# Substitutions in a minibinder against MoaE

The target is molybdenum cofactor biosynthesis protein MoaE from a Trueperaceae bacterium.

Target sequence: MTDYNIVTRDPIDLSVLVPLISATEFGAIATFLGLVRSPNNGKVVLYIDYEGYESMMEAQMQSIATELREDFNIGQVVIAHRLGRLQPGDTSIAVLVSGRHRKETLAACAAGIDRIKERLPVWKHETTTEGTNWVPGTNVAGKTL

Starting binder: METLKIGNYVFEKISPRIYSLEAKDKDGNIIVIVALLFKDENGKSKADLKIYKKDGSSFILLEESVYDVDD

Structure prediction before any mutation:
Amino acid sequence: MTDYNIVTRDPIDLSVLVPLISATEFGAIATFLGLVRSPNNGKVVLYIDYEGYESMMEAQMQSIATELREDFNIGQVVIAHRLGRLQPGDTSIAVLVSGRHRKETLAACAAGIDRIKERLPVWKHETTTEGTNWVPGTNVAGKTL
Amino acid sequence: METLKIGNYVFEKISPRIYSLEAKDKDGNIIVIVALLFKDENGKSKADLKIYKKDGSSFILLEESVYDVDD
Repeated sequence: MTDYNIVTRDPIDLSVLVPLISATEFGAIATFLGLVRSPNNGKVVLYIDYEGYESMMEAQMQSIATELREDFNIGQVVIAHRLGRLQPGDTSIAVLVSGRHRKETLAACAAGIDRIKERLPVWKHETTTEGTNWVPGTNVAGKTL
Repeated sequence: METLKIGNYVFEKISPRIYSLEAKDKDGNIIVIVALLFKDENGKSKADLKIYKKDGSSFILLEESVYDVDD
């Protein structure tokens, strides 16, 4: 079964992605879109720069897709992440899952986005009207190795 | 710089600010460390490390931490 693991600098387009995982045996498609928000934490966001380790992102996306199929008995998976400069309203992450029925399809989609946020080697750099900040995945006070 | 060497370990440059190291722990597990080098709001050099354990074809995030880096 083919999954689609997409790291791109182009806008994410659902009209392109949905057909990739459509088939007559699947009665459901669940979709999550992660969008750039403004305001965020009370600050007006001008843009976000995303950086990532692309080949590892693709490998992790495939690993997550495989896990979702094993854990939830679903069909096909699309995971897409946009890198580069995004503006408010742009889609940074798309997760699409097809399946026979809605319960497992929705559950797998929800788990998919959680695992992506926990695992992908991606960092974001938010620029607001108040300045520029890196937004690390885990905020830990500086440790010395 | 295309590599960064610390002791016996060599980090490979993946992109201008991202470095990666593959190593083994004492139990033989493959460990992958991916680091983003950046400067904080005060201009201090930092590294945001994501530490993974390879489990078959999967990578399991063990830890993510921010470290100070000497310039």

Every structure and binding outcome here is a computed prediction, not a laboratory measurement.

## 1. Y52->R/L61->I

On the binder's fifth strand, Y52 lies against target M56 and R119 and hydrogen-bonds to the R119 backbone. L61, on the sixth, grazes target E118. Substituting both renders the binder less sticky in the prediction, so the starting design remains the incumbent, the best so far.

R52 keeps M56 and the hydrogen bond but stops packing on R119, while I61 still only grazes E118. Placing one arginine beside another may be the cost.

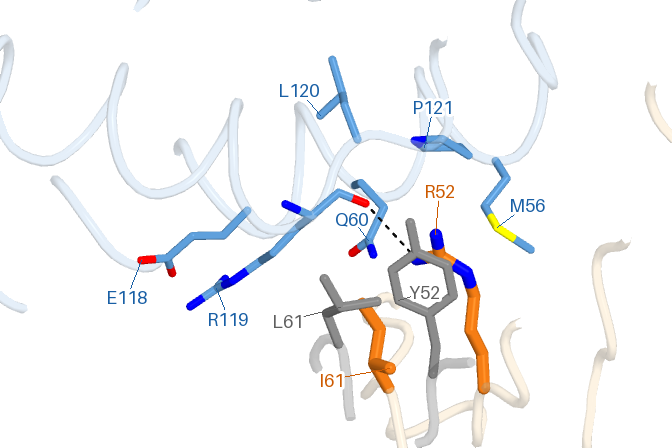
Y52->R/L61->I near target M56, E118 and R119, with old side chains gray, new ones orange and target residues blue. Only one of the repeated predictions is pictured each time, with dashes for its possible hydrogen bonds; only those that persist from model to model count as bonds in the text.

## 2. F38->Y

F38, on the binder's fourth strand, rests on target W134. The call for tyrosine here is that predicted binding is about flat, and the incumbent stays.

Y38 rests on W134 too. The ring probably does the work, with the hydroxyl adding little.

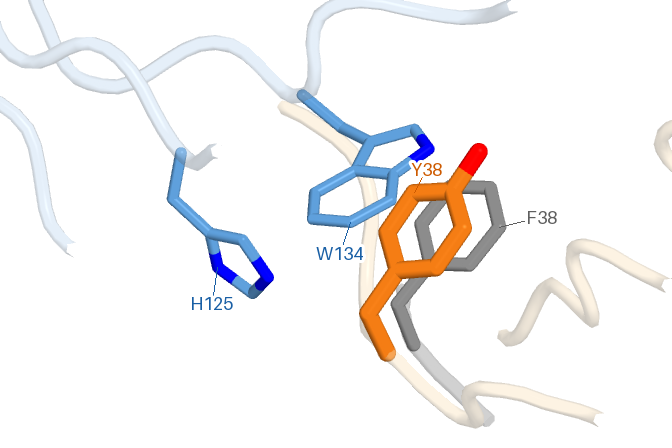
F38->Y beside target H125 and W134.

## 3. F59->H

F59, on strand six, touches target M56 and Q60, and its backbone hydrogen-bonds to Q60. With histidine there, the binder is expected to bind about equally well, so F59 stays.

H59 preserves these contacts, suggesting that a smaller, more polar ring can do the same job.

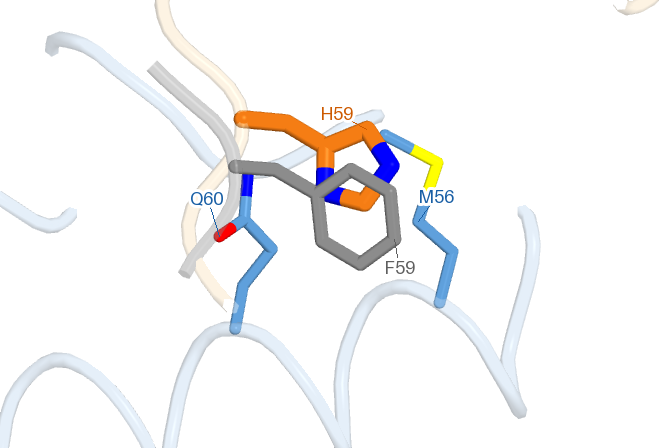
F59->H beside target M56 and Q60.

## 4. V34->Q/S57->L

V34, on strand four, nestles among target Y53, M56 and W123, while the loop residue S57 brushes target S63. What this pair does to predicted binding is weaken it sharply.

The mutant has no reliable bound arrangement to inspect. Burying a polar glutamine in a greasy patch is the likelier problem, though L57 could contribute.

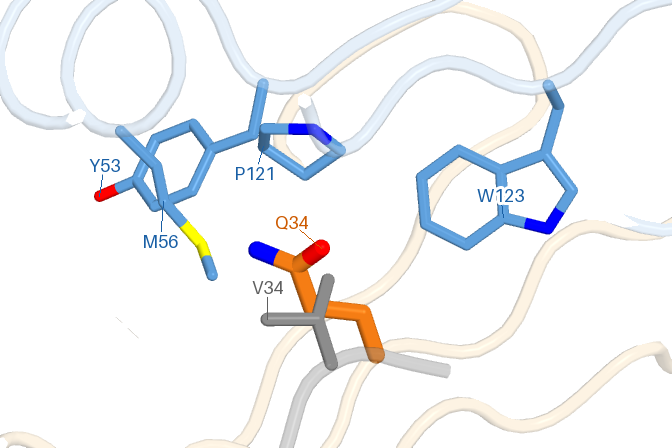
V34->Q among target Y53, M56, P121 and W123.

## 5. S20->P/F59->Y

S20, on strand three, touches target Y53, and F59 lies against target M56 and Q60. These substitutions make the modelled binder far less sticky.

Its position on the target becomes uncertain. Proline lacks the backbone NH that strands use for pairing, so P20 may disrupt the sheet. Histidine was tolerated at 59, but that does not clear the larger tyrosine.

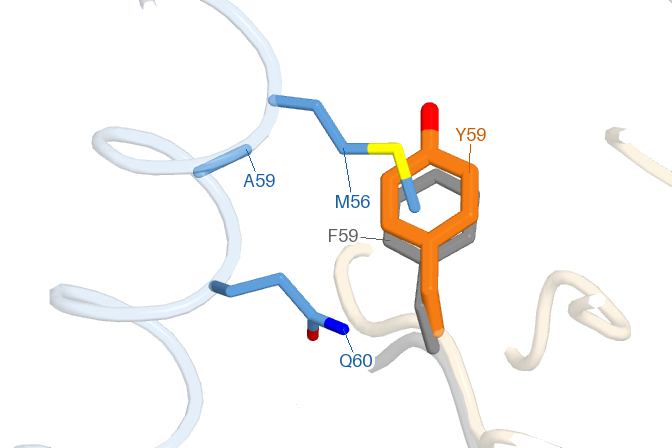
F59->Y near target M56, A59 and Q60.

## 6. Y67->G

Y67, on strand six, lies along K143, T144 and L145 at the target's tail. For glycine, the computed verdict is little change in binding, and the incumbent stands.

G67 has no persistent contact, and binder V66 loses its backbone hydrogen bond to K143. These peripheral contacts appear to count for little in this design.

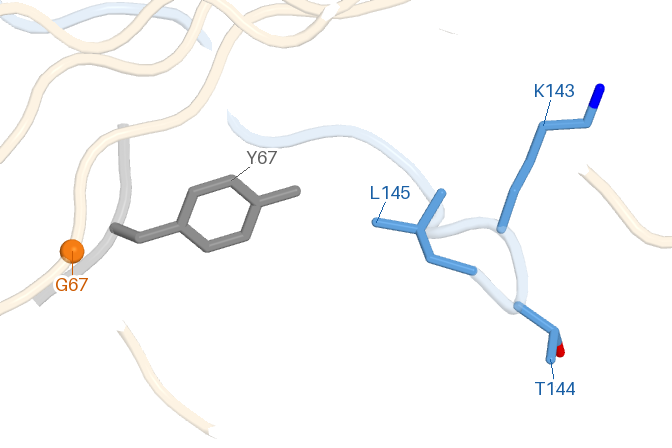
Y67->G beside target K143, T144 and L145.

## 7. I18->F/L36->K

I18, on strand three, packs against target E51, G52 and W123. L36, on strand four, touches target W123 and W134. If both are replaced, the binder is predicted to bind much worse.

No convincing complex emerges. Phenylalanine may crowd the target's strand, or lysine may put an unwelcome charge between the tryptophans.

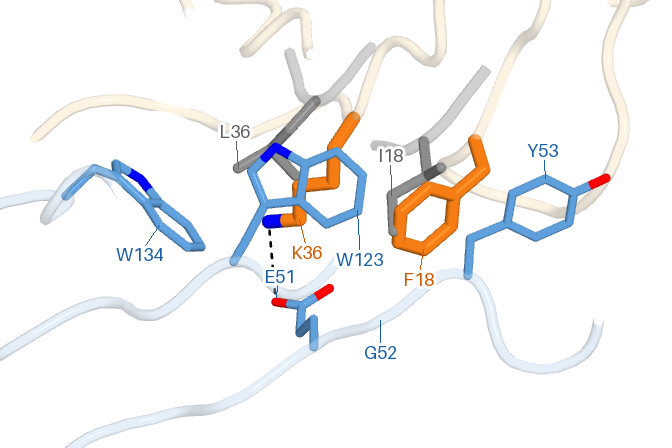
I18->F/L36->K near target E51, G52, W123 and W134.

## 8. I18->K/V66->H

I18 again starts against target E51, G52 and W123, and V66 pairs its backbone with target K143. The effect of lysine and histidine is to weaken predicted binding.

K18 forms a salt bridge with E51 and keeps G52 but leaves W123. H66 trades K143 for packing and a hydrogen bond with target W134. The new salt bridge may be poor compensation for lost hydrophobic contact, although either substitution could be responsible.

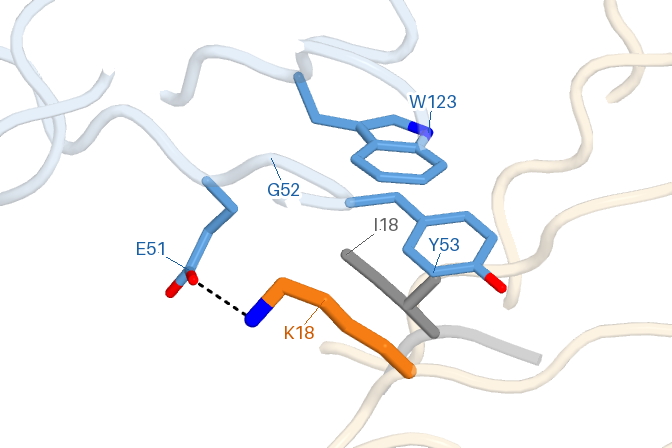
I18->K beside target E51, G52, Y53 and W123.

## 9. L36->I/F59->L

L36 touches target W123 and W134, and F59 touches target M56 and Q60. These two conservative swaps leave the binder less sticky in the model.

The binder shifts on the target. I36 still reaches both tryptophans, while L59 keeps its backbone hydrogen bond to Q60 but packs only on M56. Shape seems to matter as well as greasiness, at one position or both.

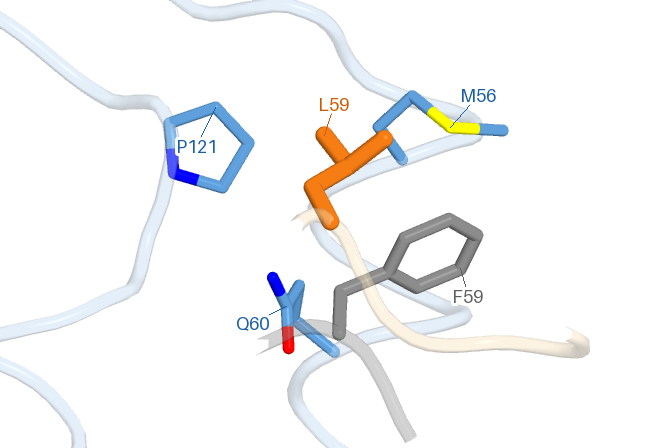
F59->L near target M56, Q60 and P121.

## 10. L61->V

L61 has only a glancing contact with target E118. The forecast for valine is roughly level binding, and the starting design holds its place.

V61 settles against target R119, while binder V34 loses target M56 and V66 loses its bond to target K143. The gains and losses may simply cancel.

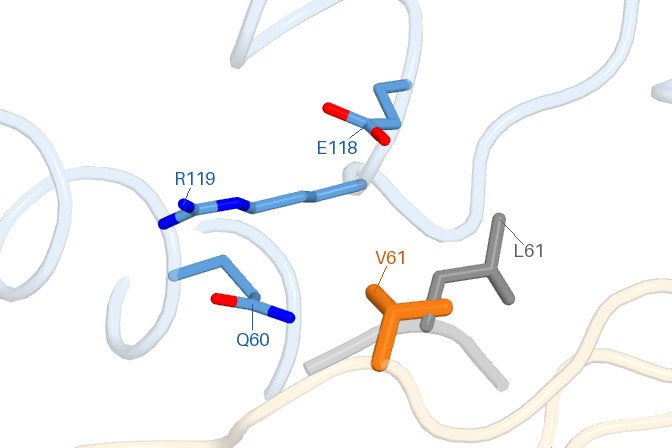
L61->V near target Q60, E118 and R119.

## 11. R17->E/I18->A

R17, in a binder loop, forms a salt bridge with target E51, and I18 packs on E51, G52 and W123. With glutamate and alanine in their places, the binder should bind far worse, according to the prediction.

No dependable docking is found. E17 would turn attraction to E51 into repulsion, and A18 would remove most of a packing side chain. Either could explain the drop.

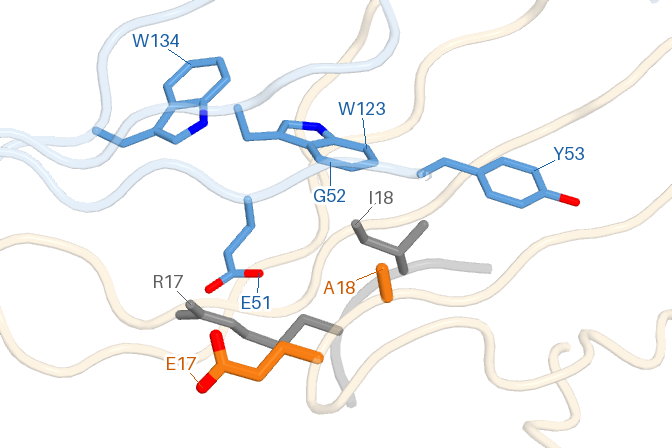
R17->E/I18->A near target E51, G52, Y53 and W123.

## 12. V32->L/L62->I

V32, on strand four, touches target M56, whereas L62, on strand six, has no lasting target contact. What the pair does to computed binding is strengthen it, and this mutant becomes the incumbent.

L32 still meets M56, and I62 remains out of contact. Elsewhere, the backbone of binder D48 now hydrogen-bonds to target W123, and binder K50 bonds to the backbone of target V122. Leucine's reach or isoleucine's preference for strands may seat the sheet better, but neither is tested alone.

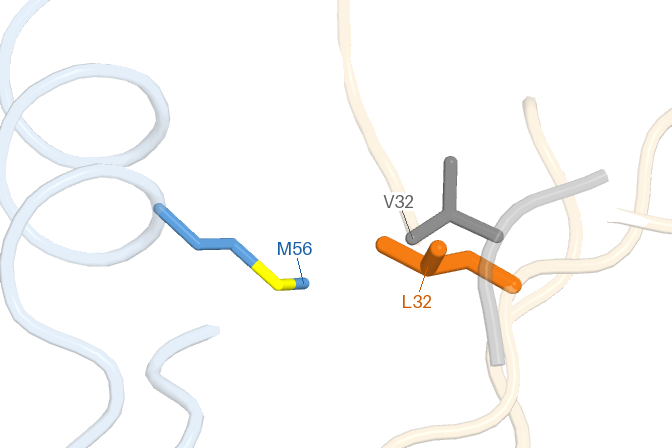
V32->L beside target M56.

## 13. I14->L/F38->I

I14, on strand two, leans on target Y53, and F38 on target W134. Changing both makes the binder less sticky by prediction.

L14 and I38 keep the same partners, so the contacts offer little explanation. Since tyrosine was tolerated at 38, loss of the aromatic ring is one possibility.

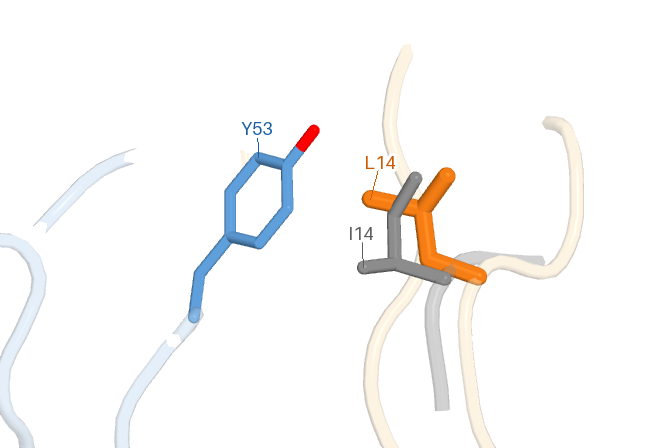
I14->L beside target Y53.

## 14. L36->P

In the incumbent, L36 reaches target E51, W123 and W134. The call on proline is that modelled binding goes down.

P36 retains only W123. Binder L32 also loses target M56, and D48 loses its backbone bond to W123. Proline probably both covers less surface and distorts the strand.

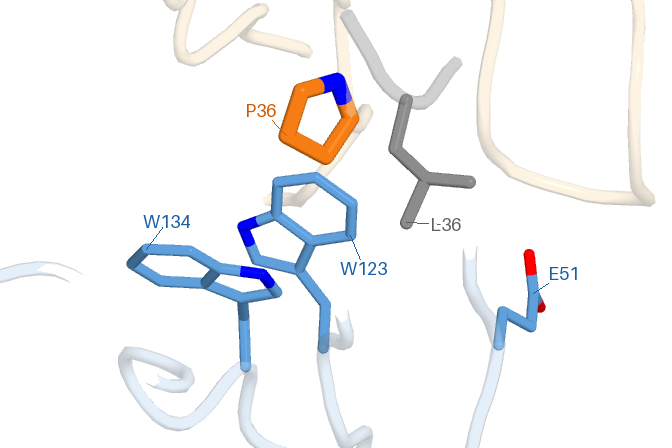
L36->P near target E51, W123 and W134.

## 15. K50->S/L61->I

K50, on strand five, lies on target W123 and hydrogen-bonds to the backbone of target V122. L61 now pairs backbone to backbone with target E118. If these substitutions are made, binding is expected to be much worse.

The binder moves, and neither S50 nor I61 holds a steady contact. Serine is probably too short to replace lysine's nonpolar stem and bonding tip. However, I61 also appeared in the weaker first mutant and may share the blame.

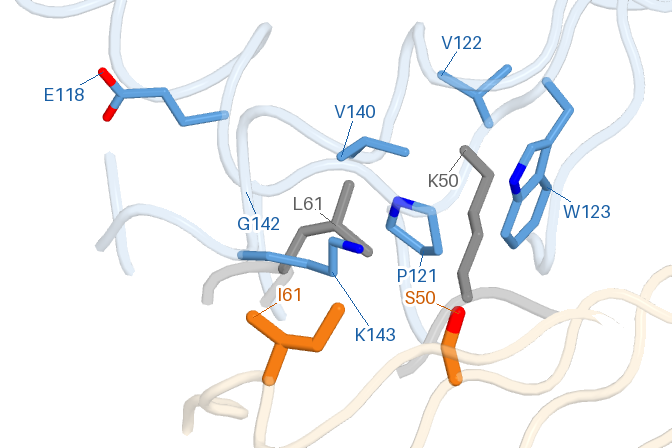
K50->S/L61->I near target E118, V122 and W123.

## 16. S58->T

S58, on strand six, hydrogen-bonds to target S63, E67 and R119 and also packs against R119. Threonine's effect is to strengthen predicted binding, giving a new incumbent that also carries L32 and I62.

T58 hydrogen-bonds to target Q60 and S63, and binder Y52 gains a bond to the backbone of target L120. Threonine keeps the hydroxyl while its branch favors a strand, which may steady this edge of the sheet.

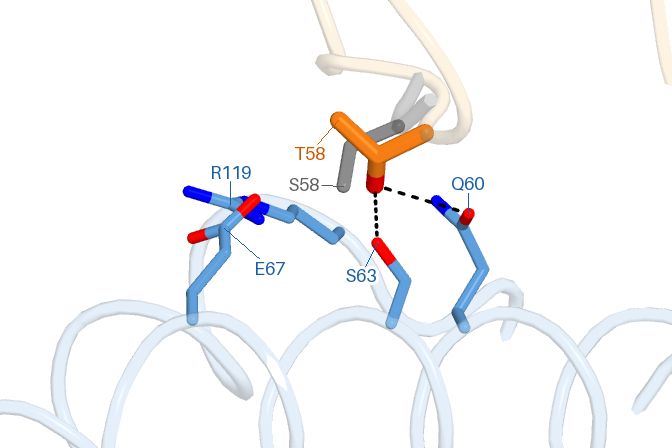
S58->T near target Q60, S63, E67 and R119.

## 17. D48->F/E63->A

D48, on strand five, touches target W123 and bonds to it through its backbone. E63, on strand six, has no regular target partner. Replacing both acids renders the binder stickier in the prediction, and the mutant takes over as incumbent.

F48 keeps the backbone bond and packs on both W123 and W134, while A63 touches target K143. An aromatic ring plausibly suits the tryptophans better than a carboxylate, though alanine may also help by letting the target's tail approach.

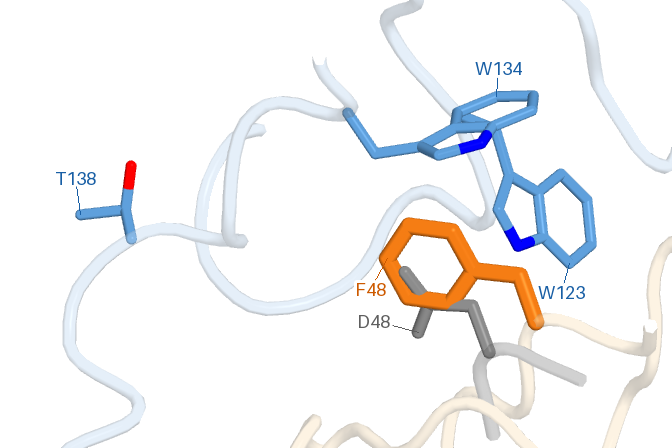
D48->F near target W123, W134 and T138.

## 18. F48->N/T58->S

F48 spans target W123 and W134, while T58 now hydrogen-bonds to target Q60 and packs on R119. The prediction for this pair is that binding falls steeply.

N48 packs on and hydrogen-bonds to W123 but misses W134. S58 bonds to R119 and lets go of Q60, and binder K50 loses its bond to target V122. Serine was already the weaker option at 58, and losing the ring at 48 likely compounds that.

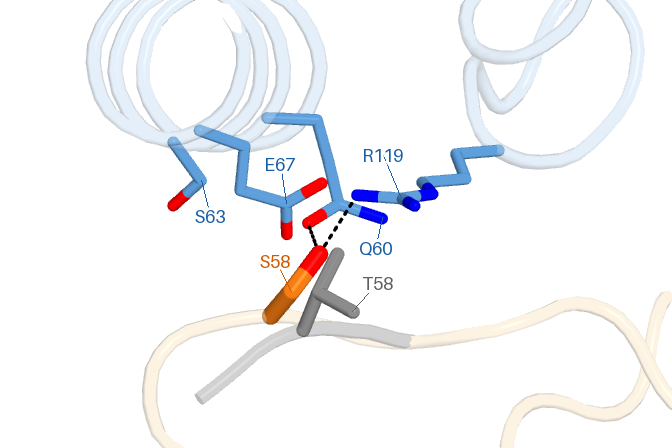
T58->S near target Q60, S63, E67 and R119.

## 19. I18->E

I18 now packs against target G52, Y53 and W123. With glutamate there, the binder is predicted to bind far worse.

E18 gives up that packing and brings a negative charge close to target E51. Repulsion probably adds to the cost of removing a well-fitting hydrophobic side chain.

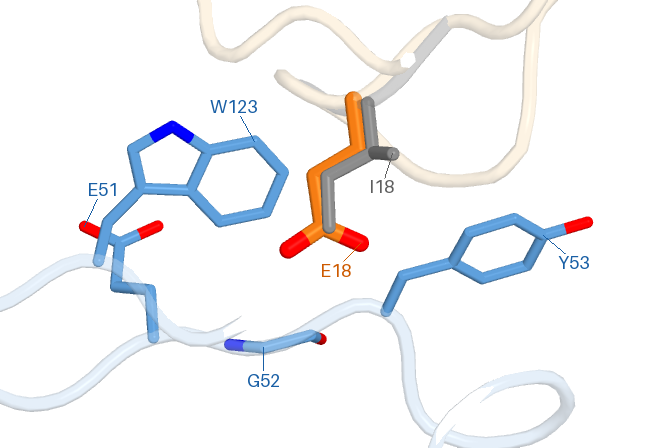
I18->E beside target E51, G52, Y53 and W123.

## What MoaE wants from a binder

The best design is mutant 17, which carries V32->L/D48->F/S58->T/L62->I/E63->A. It is predicted to bind far better than the start, with a confidently modelled interface.

Final binder: METLKIGNYVFEKISPRIYSLEAKDKDGNIILIVALLFKDENGKSKAFLKIYKKDGSTFILIAESVYDVDD

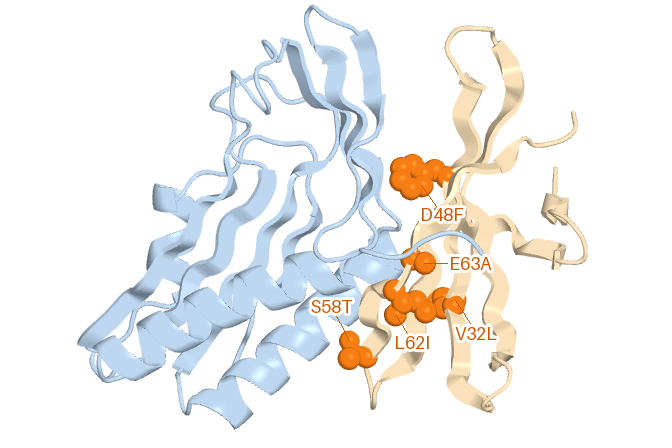
The final complex, with the target pale blue, the binder pale orange and side chains that differ from the start as orange spheres.

The predictions favor a hydrophobic sheet face over target Y53, M56, W123 and W134. Binder I14, I18, L32, V34 and L36 supply the aliphatic side chains, with aromatic rings at 38 and 48 against the tryptophans. Position 38 accepts phenylalanine or tyrosine. Most of these preferences are inferred from paired substitutions, but I18 and L36 each beat a replacement made alone.

Around that core, the models favor R17 opposite target E51, a long K50 reaching target V122 and W123, and Y52 against target M56 and R119. Threonine is preferred to serine at 58, near target Q60. Binder positions 59, 61 and 67 each tolerated a substitution in the starting design.

The predictions argue against acidic residues near target E51, polar or charged replacements in the hydrophobic face, and proline within the binder's strands.